# Substitutions in a nanobody directed at EchA17

The target was EchA17, a probable enoyl-CoA hydratase. Its site consisted mostly of surface loops, with a hydrophobic patch bordered by charged residues.

Target sequence: MTAAAPAAVIERRGAIALITLNRPDVLNAVNSELSMAVGTALQEFNNDPDLRVAVITGAGRAFCAGADLRALAAGERIHAEGHDEWGFAGLVKHFVDKPVIAAVNGFALGGGTEILLACDLAVIAEDTKLGLPEVKRGLAAAAGGLLRLPRQIPLKLALEVALTGEPIDAATAARWGLVNRVAPADQVVEVALELARKIAANAPLAVHASKRVVHRASNFGSDWSDELWEMNADELRTVFRSEDAKEGPRAFAEKRAPRWQGR

Starting nanobody (VHH): QVQLQESGGGLVQAGGSLRLSCAASGRNFTIVLNGWYRQAPGKERELVATIRSGGGTSYADSVRGRFTIARDNAKNTVYLQMNSLNPEDTAVYYCNAIVLDHRLGIVEQYWGQGTQVTVSS

Modelled complex:
């Protein structure tokens, strides 16, 4: 007898981790097993020195249908056992230094949109919709949608999405700057892998620090504050003192490709 | 609430053709994806063909070039044209739809009751 398939799987594509949500028969709805599998995969990815970038996608015909509503109705927990700090899907509160790209291959409303919002970049299928419809069910988007959406699109647009519960299409999401690419569904993962390869070709310490600075800048009210500029300097100090910071200019001067060591 | 109704199955001789239909009925919904699945006796249900709302199609290797999936958006009906049938195509064929419910903003998967296709040698 073969063991049941894991609720999420991680595969290597060179320096890229491809993490696949793997409950396709229920449209990758999030239960506790999926949350555990994703959170564990992110941990493995972040701790593996040979992996540079993760791509997250869904198996089958959907990306993620959101919280497993049948599990919730049955009183079951949907967070990873013992890992409430990871949040929904083992992901939305699980910060990693390495870049994470959402490859949204299909349906992604509700919790599926919240997974996208927690990723650093997003590629979406051209016929997919995004949205936070929880208000239509007497609920609210509790996995970061209300926190992240107004940071990623203008306030009145974020409020319209959150308060009406009406979805937006892929073209609208791209126009608002919510996603980086729109592609035919059967090309979404490859487009995401192409973006990942571009990032993976860069110096890892510089990529990690750039991600942290970009995210942390919003903790400050003014982009002229001394505290923000001190944070910027502190985060980048290790980068500028690294061996890779010497290698980059040297390789340029020698007209060769740089060889990054991550140190 | 959405209901799927298949039709068009039956008995056909090898080399023949059949056209399956699946009509979706209900209110306040949009079909995101249609699929046809089949289940032969003693085997697991397998995906045969899909069509996305944007028109993109996908086929199992065993039917590529012989089967064509198509959709009439005005009638909310999906079709499976099955040509060059052989006895190995004998199965119960199920219509599947991934449906967005506009009232609740949720997606759900719906299945038809199945229609028998029998290909005699």
């Amino acid at each position: 007898m073969t063991a049941a398939a894991p609720a999420a799987v991680i595969e290597r594509r060179g320096a890229i981790a491809l993490i696949t949500l793997n409950r396709p028969d229920v449209l990758n709805a999030v239960n506790s097993e999926l949350s555990m599998a994703v959170g564990t995969a992110l941990q493995e990815f972040n701790n593996d020195p040979d992996l540079r970038v993760a791509v997250i996608t869904g198996a089958g015909r959907a990306f993620c249908a959101g919280a497993d509503l049948r599990a919730l109705a049955a009183g079951e927990r949907i967070h990873a056992e013992g890992h409430d700090e990871w949040g929904f899907a083992g992901l939305v509160k699980h910060f990693v230094d390495k870049p994470v790209i959402a490859a949204v291959n299909g349906f992604a409303l509700g919790g599926g949109t919240e997974i996208l919002l927690a990723c650093d970049l997003a590629v979406i299928a051209e016929d997919t919709k995004l949205g936070l419809p929880e208000v239509k069910r007497g609920l609210a988007a509790a996995a970061g949608g209300l926190l992240r959406l107004p940071r990623q699109i203008p306030l009145k647009l974020a409020l319209e999405v959150a308060l009406t519960g009406e979805p937006i299409d892929a073209a609208t999401a791209a126009r608002w700057g919510l996603v980086n690419r729109v592609a035919p569904a059967d090309q979404v993962v490859e487009v995401a892998l192409e973006l990942a390869r571009k990032i993976a070709a860069n110096a890892p310490l510089a990529v990690h620090a750039s991600k942290r600075v970009v995210h942390r800048a919003s903790n400050f009210g003014s982009d002229w504050s001394d505290e923000l500029w001190e944070m910027n300097a502190d985060e980048l100090r290790t980068v500028f003192r690294s061996e890779d910071a010497k290698e980059g200019p040297r390789a340029f001067a020698e007209k060769r490709a740089p060889r990054w060591q991550g140190r | 609430q959405v209901q799927l109704q298949e039709s068009g199955g039956g008995l056909v001789q090898a080399g023949g053709s059949l056209r399956l239909s699946c009509a979706a009925s209900g209110r306040n919904f949009t079909i995101v994806l249609n699929g046809w699945y089949r289940q032969a006796p003693g085997k697991e249900r397998e995906l045969v063909a899909t069509i996305r709302s944007g028109g993109g199609t996908s086929y199992a290797d065993s039917v590529r070039g012989r089967f064509t999936i198509a959709r009439d958006n005005a009638k909310n009906t999906v079709y499976l044209q099955m040509n060059s049938l052989n006895p190995e195509d004998t199965a119960v064929y199920y219509c599947n739809a991934i449906v967005l419910d506009h009232r609740l903003g949720i997606v759900e998967q719906y299945w038809g009751q199945g229609t028998q296709v029998t290909v005699s040698s």

Numbering ran sequentially along each chain, without an antibody scheme. All structures and outcomes were computed predictions, and binding was never measured.

In the starting model, target Arg61 formed hydrogen bonds with binder Tyr37, Asn96 and Gln109 and lay against binder Leu33 and Ile98. The binder's CDR3 loop covered target Leu27, Ala65, Phe107 and Leu109 and reached Lys136 and Arg137. In CDR2, Arg52 formed a salt bridge with target Asp127. Each mutant was made from the working design, the best sequence up to that point.

## CDR3 from target Leu109 to Arg137

The first mutant, L104I+G105S, altered two CDR3 residues that grazed target Pro133, Lys136 and Arg137. Predicted binding was reduced, and the starting design was kept. No reliable bound arrangement emerged, and the effects of the two substitutions could not be separated.

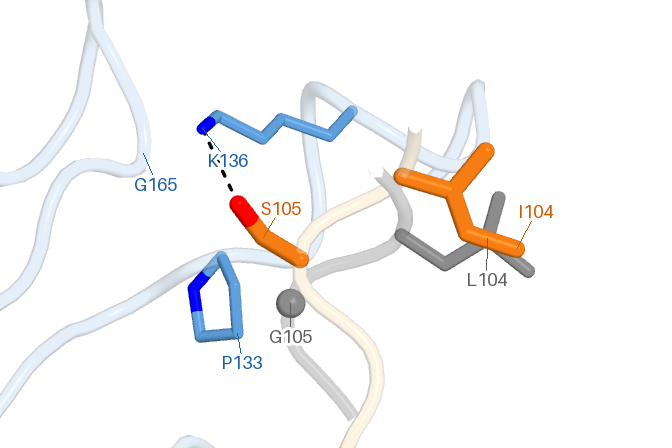
L104I+G105S near target Pro133, Lys136 and Gly165, with old side chains gray, new ones orange and target residues blue. Throughout, dashed lines are the polar contacts of just the one model drawn; only those that persist from model to model count as bonds in the text.

L100V shortened a CDR3 side chain that rested on target Leu109. It came out behind in the prediction and was dropped. Its placement was uncertain, but valine may have been too short to maintain that contact in this loop.

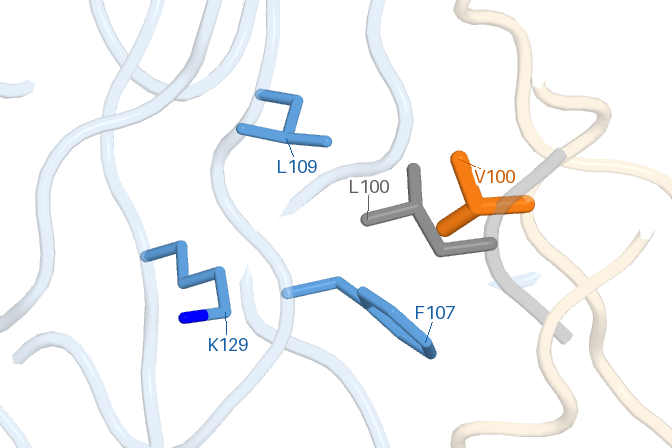
L100V beside target Phe107, Leu109 and Lys129.

H102Y replaced a histidine that made a backbone hydrogen bond to target Lys136. The substitution was predicted to weaken binding and was not kept. With no dependable model of the complex, the contacts offered no explanation.

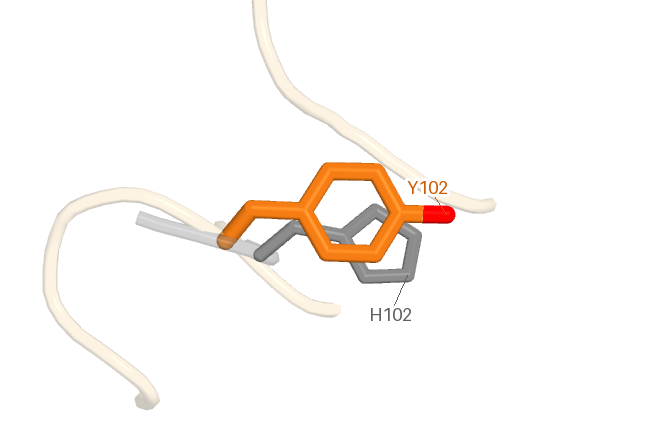
H102Y, with no target residue near enough to be drawn.

G105A added a methyl group where the binder skimmed target Pro133, Lys136 and Arg137. Predicted binding was reduced, so glycine stayed. The mutant could not be placed confidently; this version of the loop may have needed a backbone shape that glycine adopts most easily.

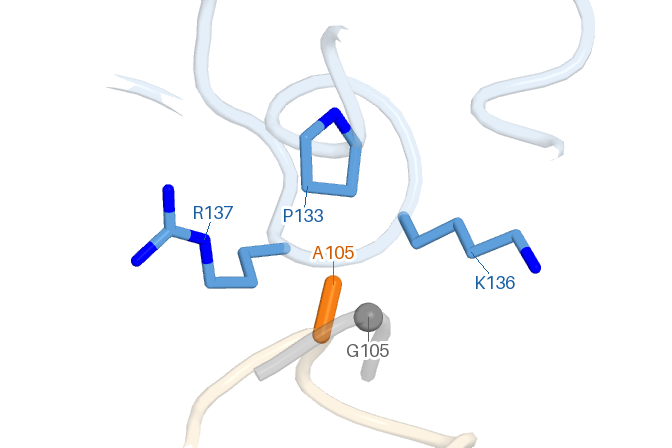
G105A beside target Pro133, Lys136 and Arg137.

## CDR2 and the hydrophobic face of CDR3

T50S+S53V+E108K changed three peripheral residues. Binder Thr50 had no consistent partner, while Ser53 lightly touched target Asp127 and Glu108 brushed target Leu27. Predicted binding was essentially unchanged, and the substitutions were not adopted. Binder Ser50 and Val53 only grazed target Arg61 and Asp127, respectively, and Lys108 found no steady contact. Elsewhere, binder Leu104 gained a backbone hydrogen bond to target Arg137 while Val107 lost contact with target Ala65, changes that may have offset each other.

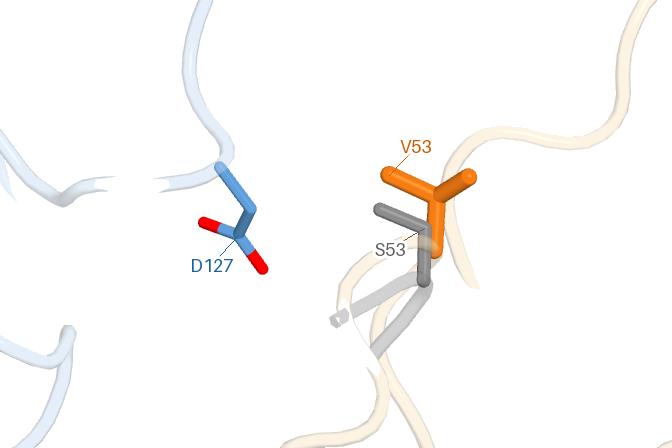
S53V beside target Asp127.

L100W+L104Q+V107W introduced two large rings and a polar side chain. Binder Leu100 had contacted target Leu109, Leu104 had skimmed target Pro133, Lys136 and Arg137, and Val107 had sat against target Leu27, Ala65 and Phe107. The mutant came out behind in the prediction and was discarded. It had no well-defined pose. The tryptophans may have crowded the patch, although neither was tested alone.

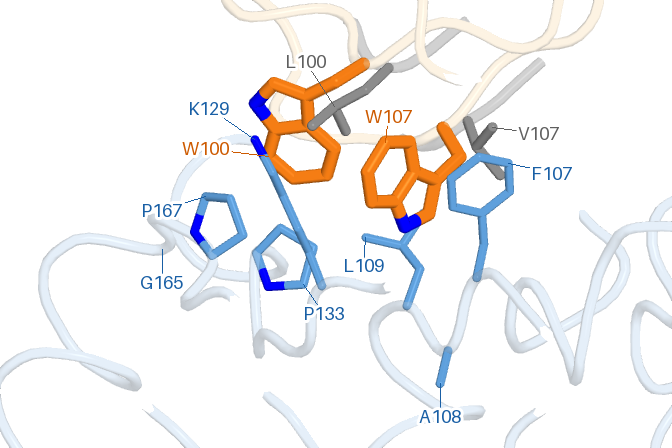
L100W+V107W near target Phe107, Leu109, Pro133 and Pro167.

G105L put a bulky hydrophobic group at the glycine bordering target Pro133, Lys136 and Arg137. It was predicted to weaken binding, and the starting sequence remained the working design. The bound geometry was unresolved, but as with alanine, a side chain may have disturbed the loop's shape.

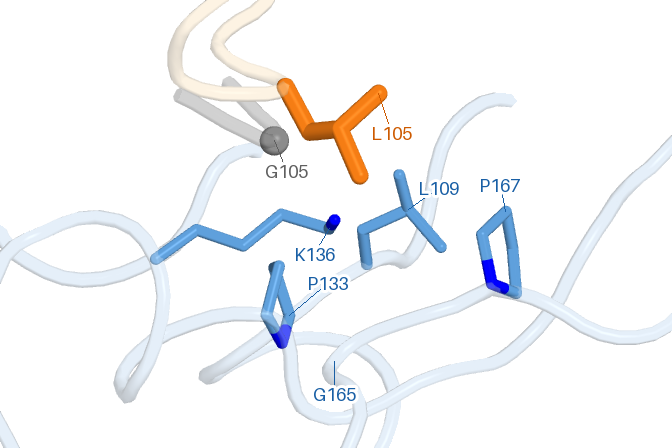
G105L near target Leu109, Pro133, Lys136 and Pro167.

## The charged borders of the site

G54S+E108D changed binder Gly54, which lay at the edge of contact with target Asp127, and Glu108, which brushed target Leu27. Predicted binding was improved, and this mutant became the working design. Ser54 sat against target Asp127 and hydrogen-bonded to it, while Asp108 formed a salt bridge with target Arg70. Binder Leu104 also gained a backbone hydrogen bond to target Arg137. Giving charged target residues complementary partners probably helped, although neither substitution was isolated.

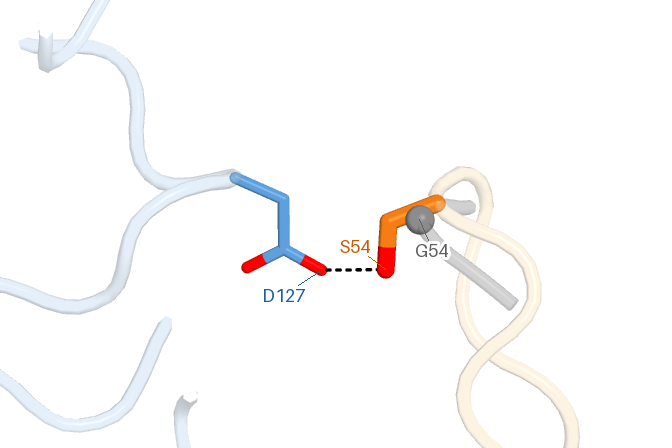
G54S beside target Asp127.

N34D+G105K altered CDR1 Asn34, which had no regular contact, and Gly105, which now made a backbone hydrogen bond to target Arg137. Predicted binding was greatly reduced, and the pair was rejected. No trustworthy complex was obtained, so this mutant alone could not show which substitution was responsible.

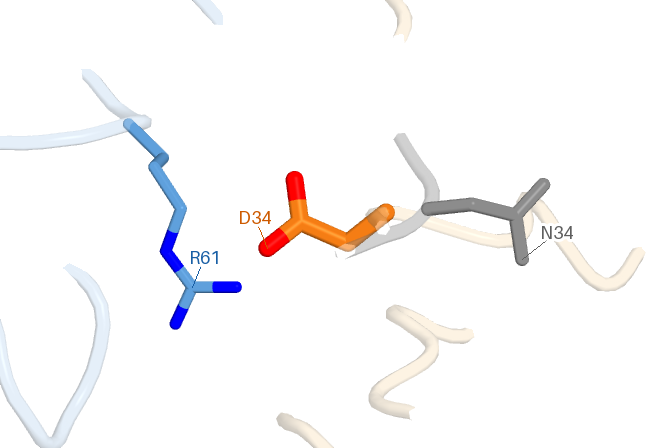
N34D near target Arg61, overlaid on the working design's pose.

## The CDR3 tip at target Arg137

I106V removed one carbon from a binder side chain lying against target Leu69 and Arg137. The mutant came out about level in the prediction, and isoleucine was retained. Valine kept the Arg137 contact but lost Leu69, suggesting that the latter contributed little.

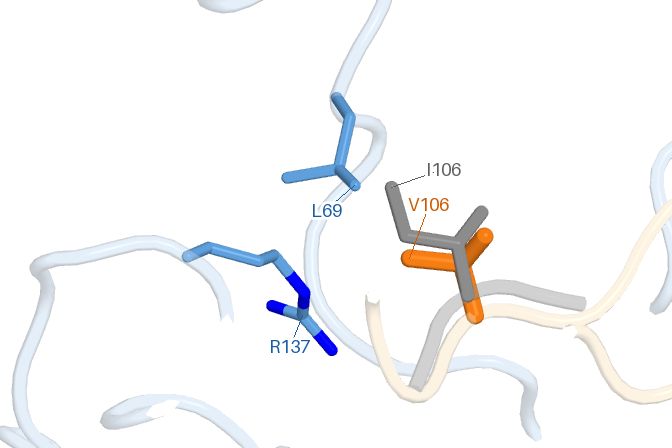
I106V beside target Leu69 and Arg137.

G105K was then made alone, replacing the glycine whose backbone bonded to target Arg137. It was predicted to weaken binding sharply and was set aside. The binder had no reliable placement. Lysine was thus enough to cause a large predicted loss without N34D, consistent with a preference for glycine in this loop sequence.

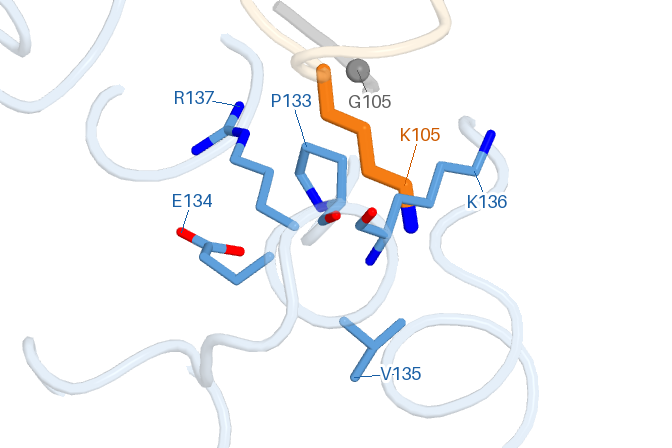
G105K near target Pro133, Lys136 and Arg137, overlaid on the working design's pose.

H102E+L104T+G105K replaced three residues that made backbone hydrogen bonds: His102 to target Lys136, and Leu104 and Gly105 to target Arg137. It came out ahead in the prediction and became the working design. Thr104 and Lys105 preserved the Arg137 bonds, and Lys105 also lay along target Pro133, Lys136 and Pro167, plausibly through its long hydrocarbon stem. Binder Glu102 had no stable partner, and Leu100 lost contact with target Leu109. Because lysine alone had been strongly disfavored, H102E, L104T or both evidently allowed the loop to accommodate it, perhaps by altering the turn or balancing the charge.

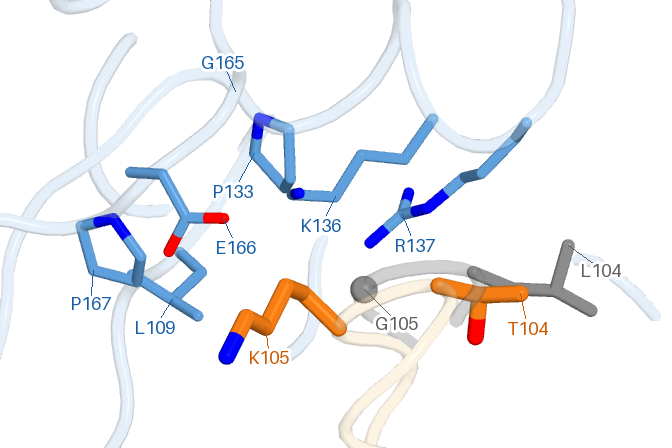
L104T+G105K near target Pro133, Lys136, Arg137 and Pro167.

## Around target Phe107 and Arg61

L100V was tried in this background, where binder Leu100 rested on target Phe107. Predicted binding was improved, and the substitution was carried forward. Val100 maintained that contact, while binder Lys105 gained one with target Leu109. The smaller residue may have let lysine settle against Leu109. In the starting design, where L100V was disfavored, Gly105 had no side chain to fill that role.

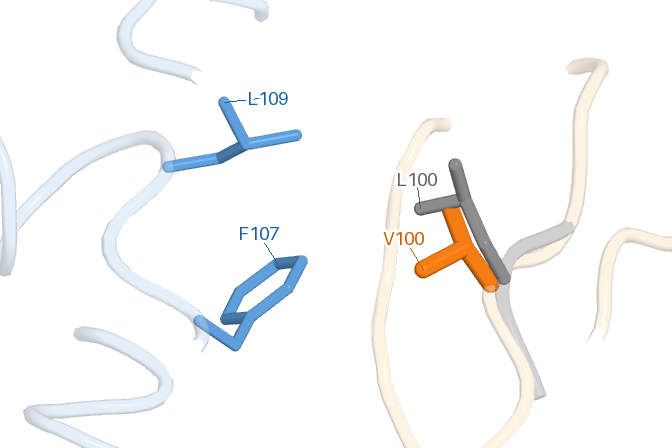
L100V beside target Phe107 and Leu109.

L33A trimmed a CDR1 leucine that lay against target Arg61. The substitution was predicted to strengthen binding and was kept. Ala33 only grazed Arg61, but binder Thr50 now packed against that arginine, and Gln109 against target Leu27. Removing bulk may have allowed the surrounding surfaces to fit more closely.

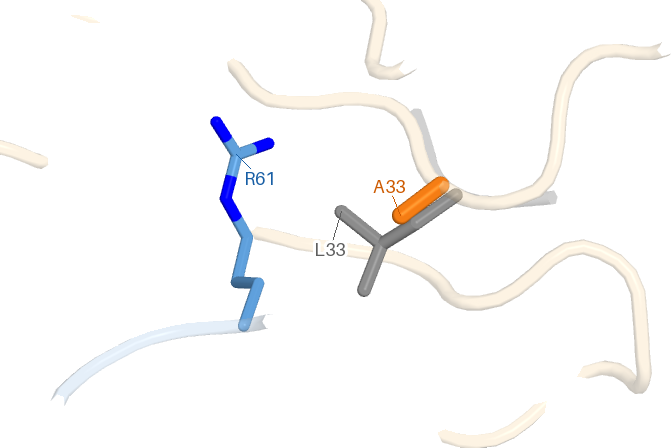
L33A beside target Arg61.

## The whole interface

The best design carried L33A+G54S+L100V+H102E+L104T+G105K+E108D. It came out far ahead of the start in the prediction, with a confidently modelled interface.

Final sequence: QVQLQESGGGLVQAGGSLRLSCAASGRNFTIVANGWYRQAPGKERELVATIRSSGGTSYADSVRGRFTIARDNAKNTVYLQMNSLNPEDTAVYYCNAIVVDERTKIVDQYWGQGTQVTVSS

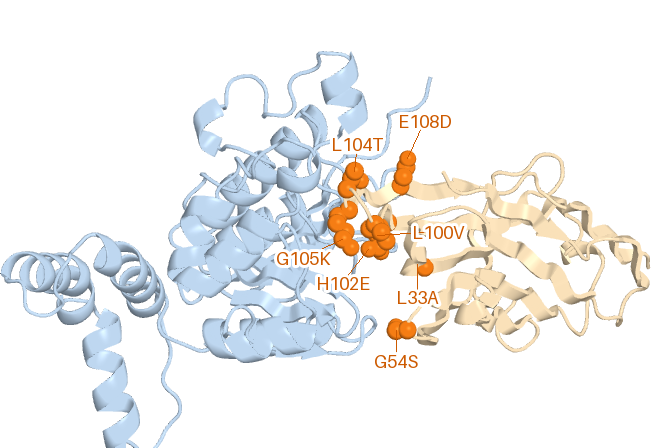
The final complex, with the target pale blue, the binder pale orange and side chains that differ from the start as orange spheres.

The predictions favored a binder that held target Arg61 with hydrogen bonds from Tyr37, Asn96 and Gln109, alongside a small residue at position 33. Compact aliphatic side chains at binder positions 98, 100 and 107 suited the patch of target Leu27, Ala65 and Phe107, while isoleucine or valine served at 106. At the borders, the favored design met target Asp127 with Arg52 and Ser54, target Arg70 with Asp108, and target Arg137 with backbone hydrogen bonds from positions 104 and 105.

The predictions argued against tyrosine at binder position 102, the combination containing tryptophans at 100 and 107, and replacing Gly105 on its own. Lysine at 105 was favored only alongside Glu102 and Thr104, and valine at 100 only once all three were present, so these CDR3 positions were best chosen together.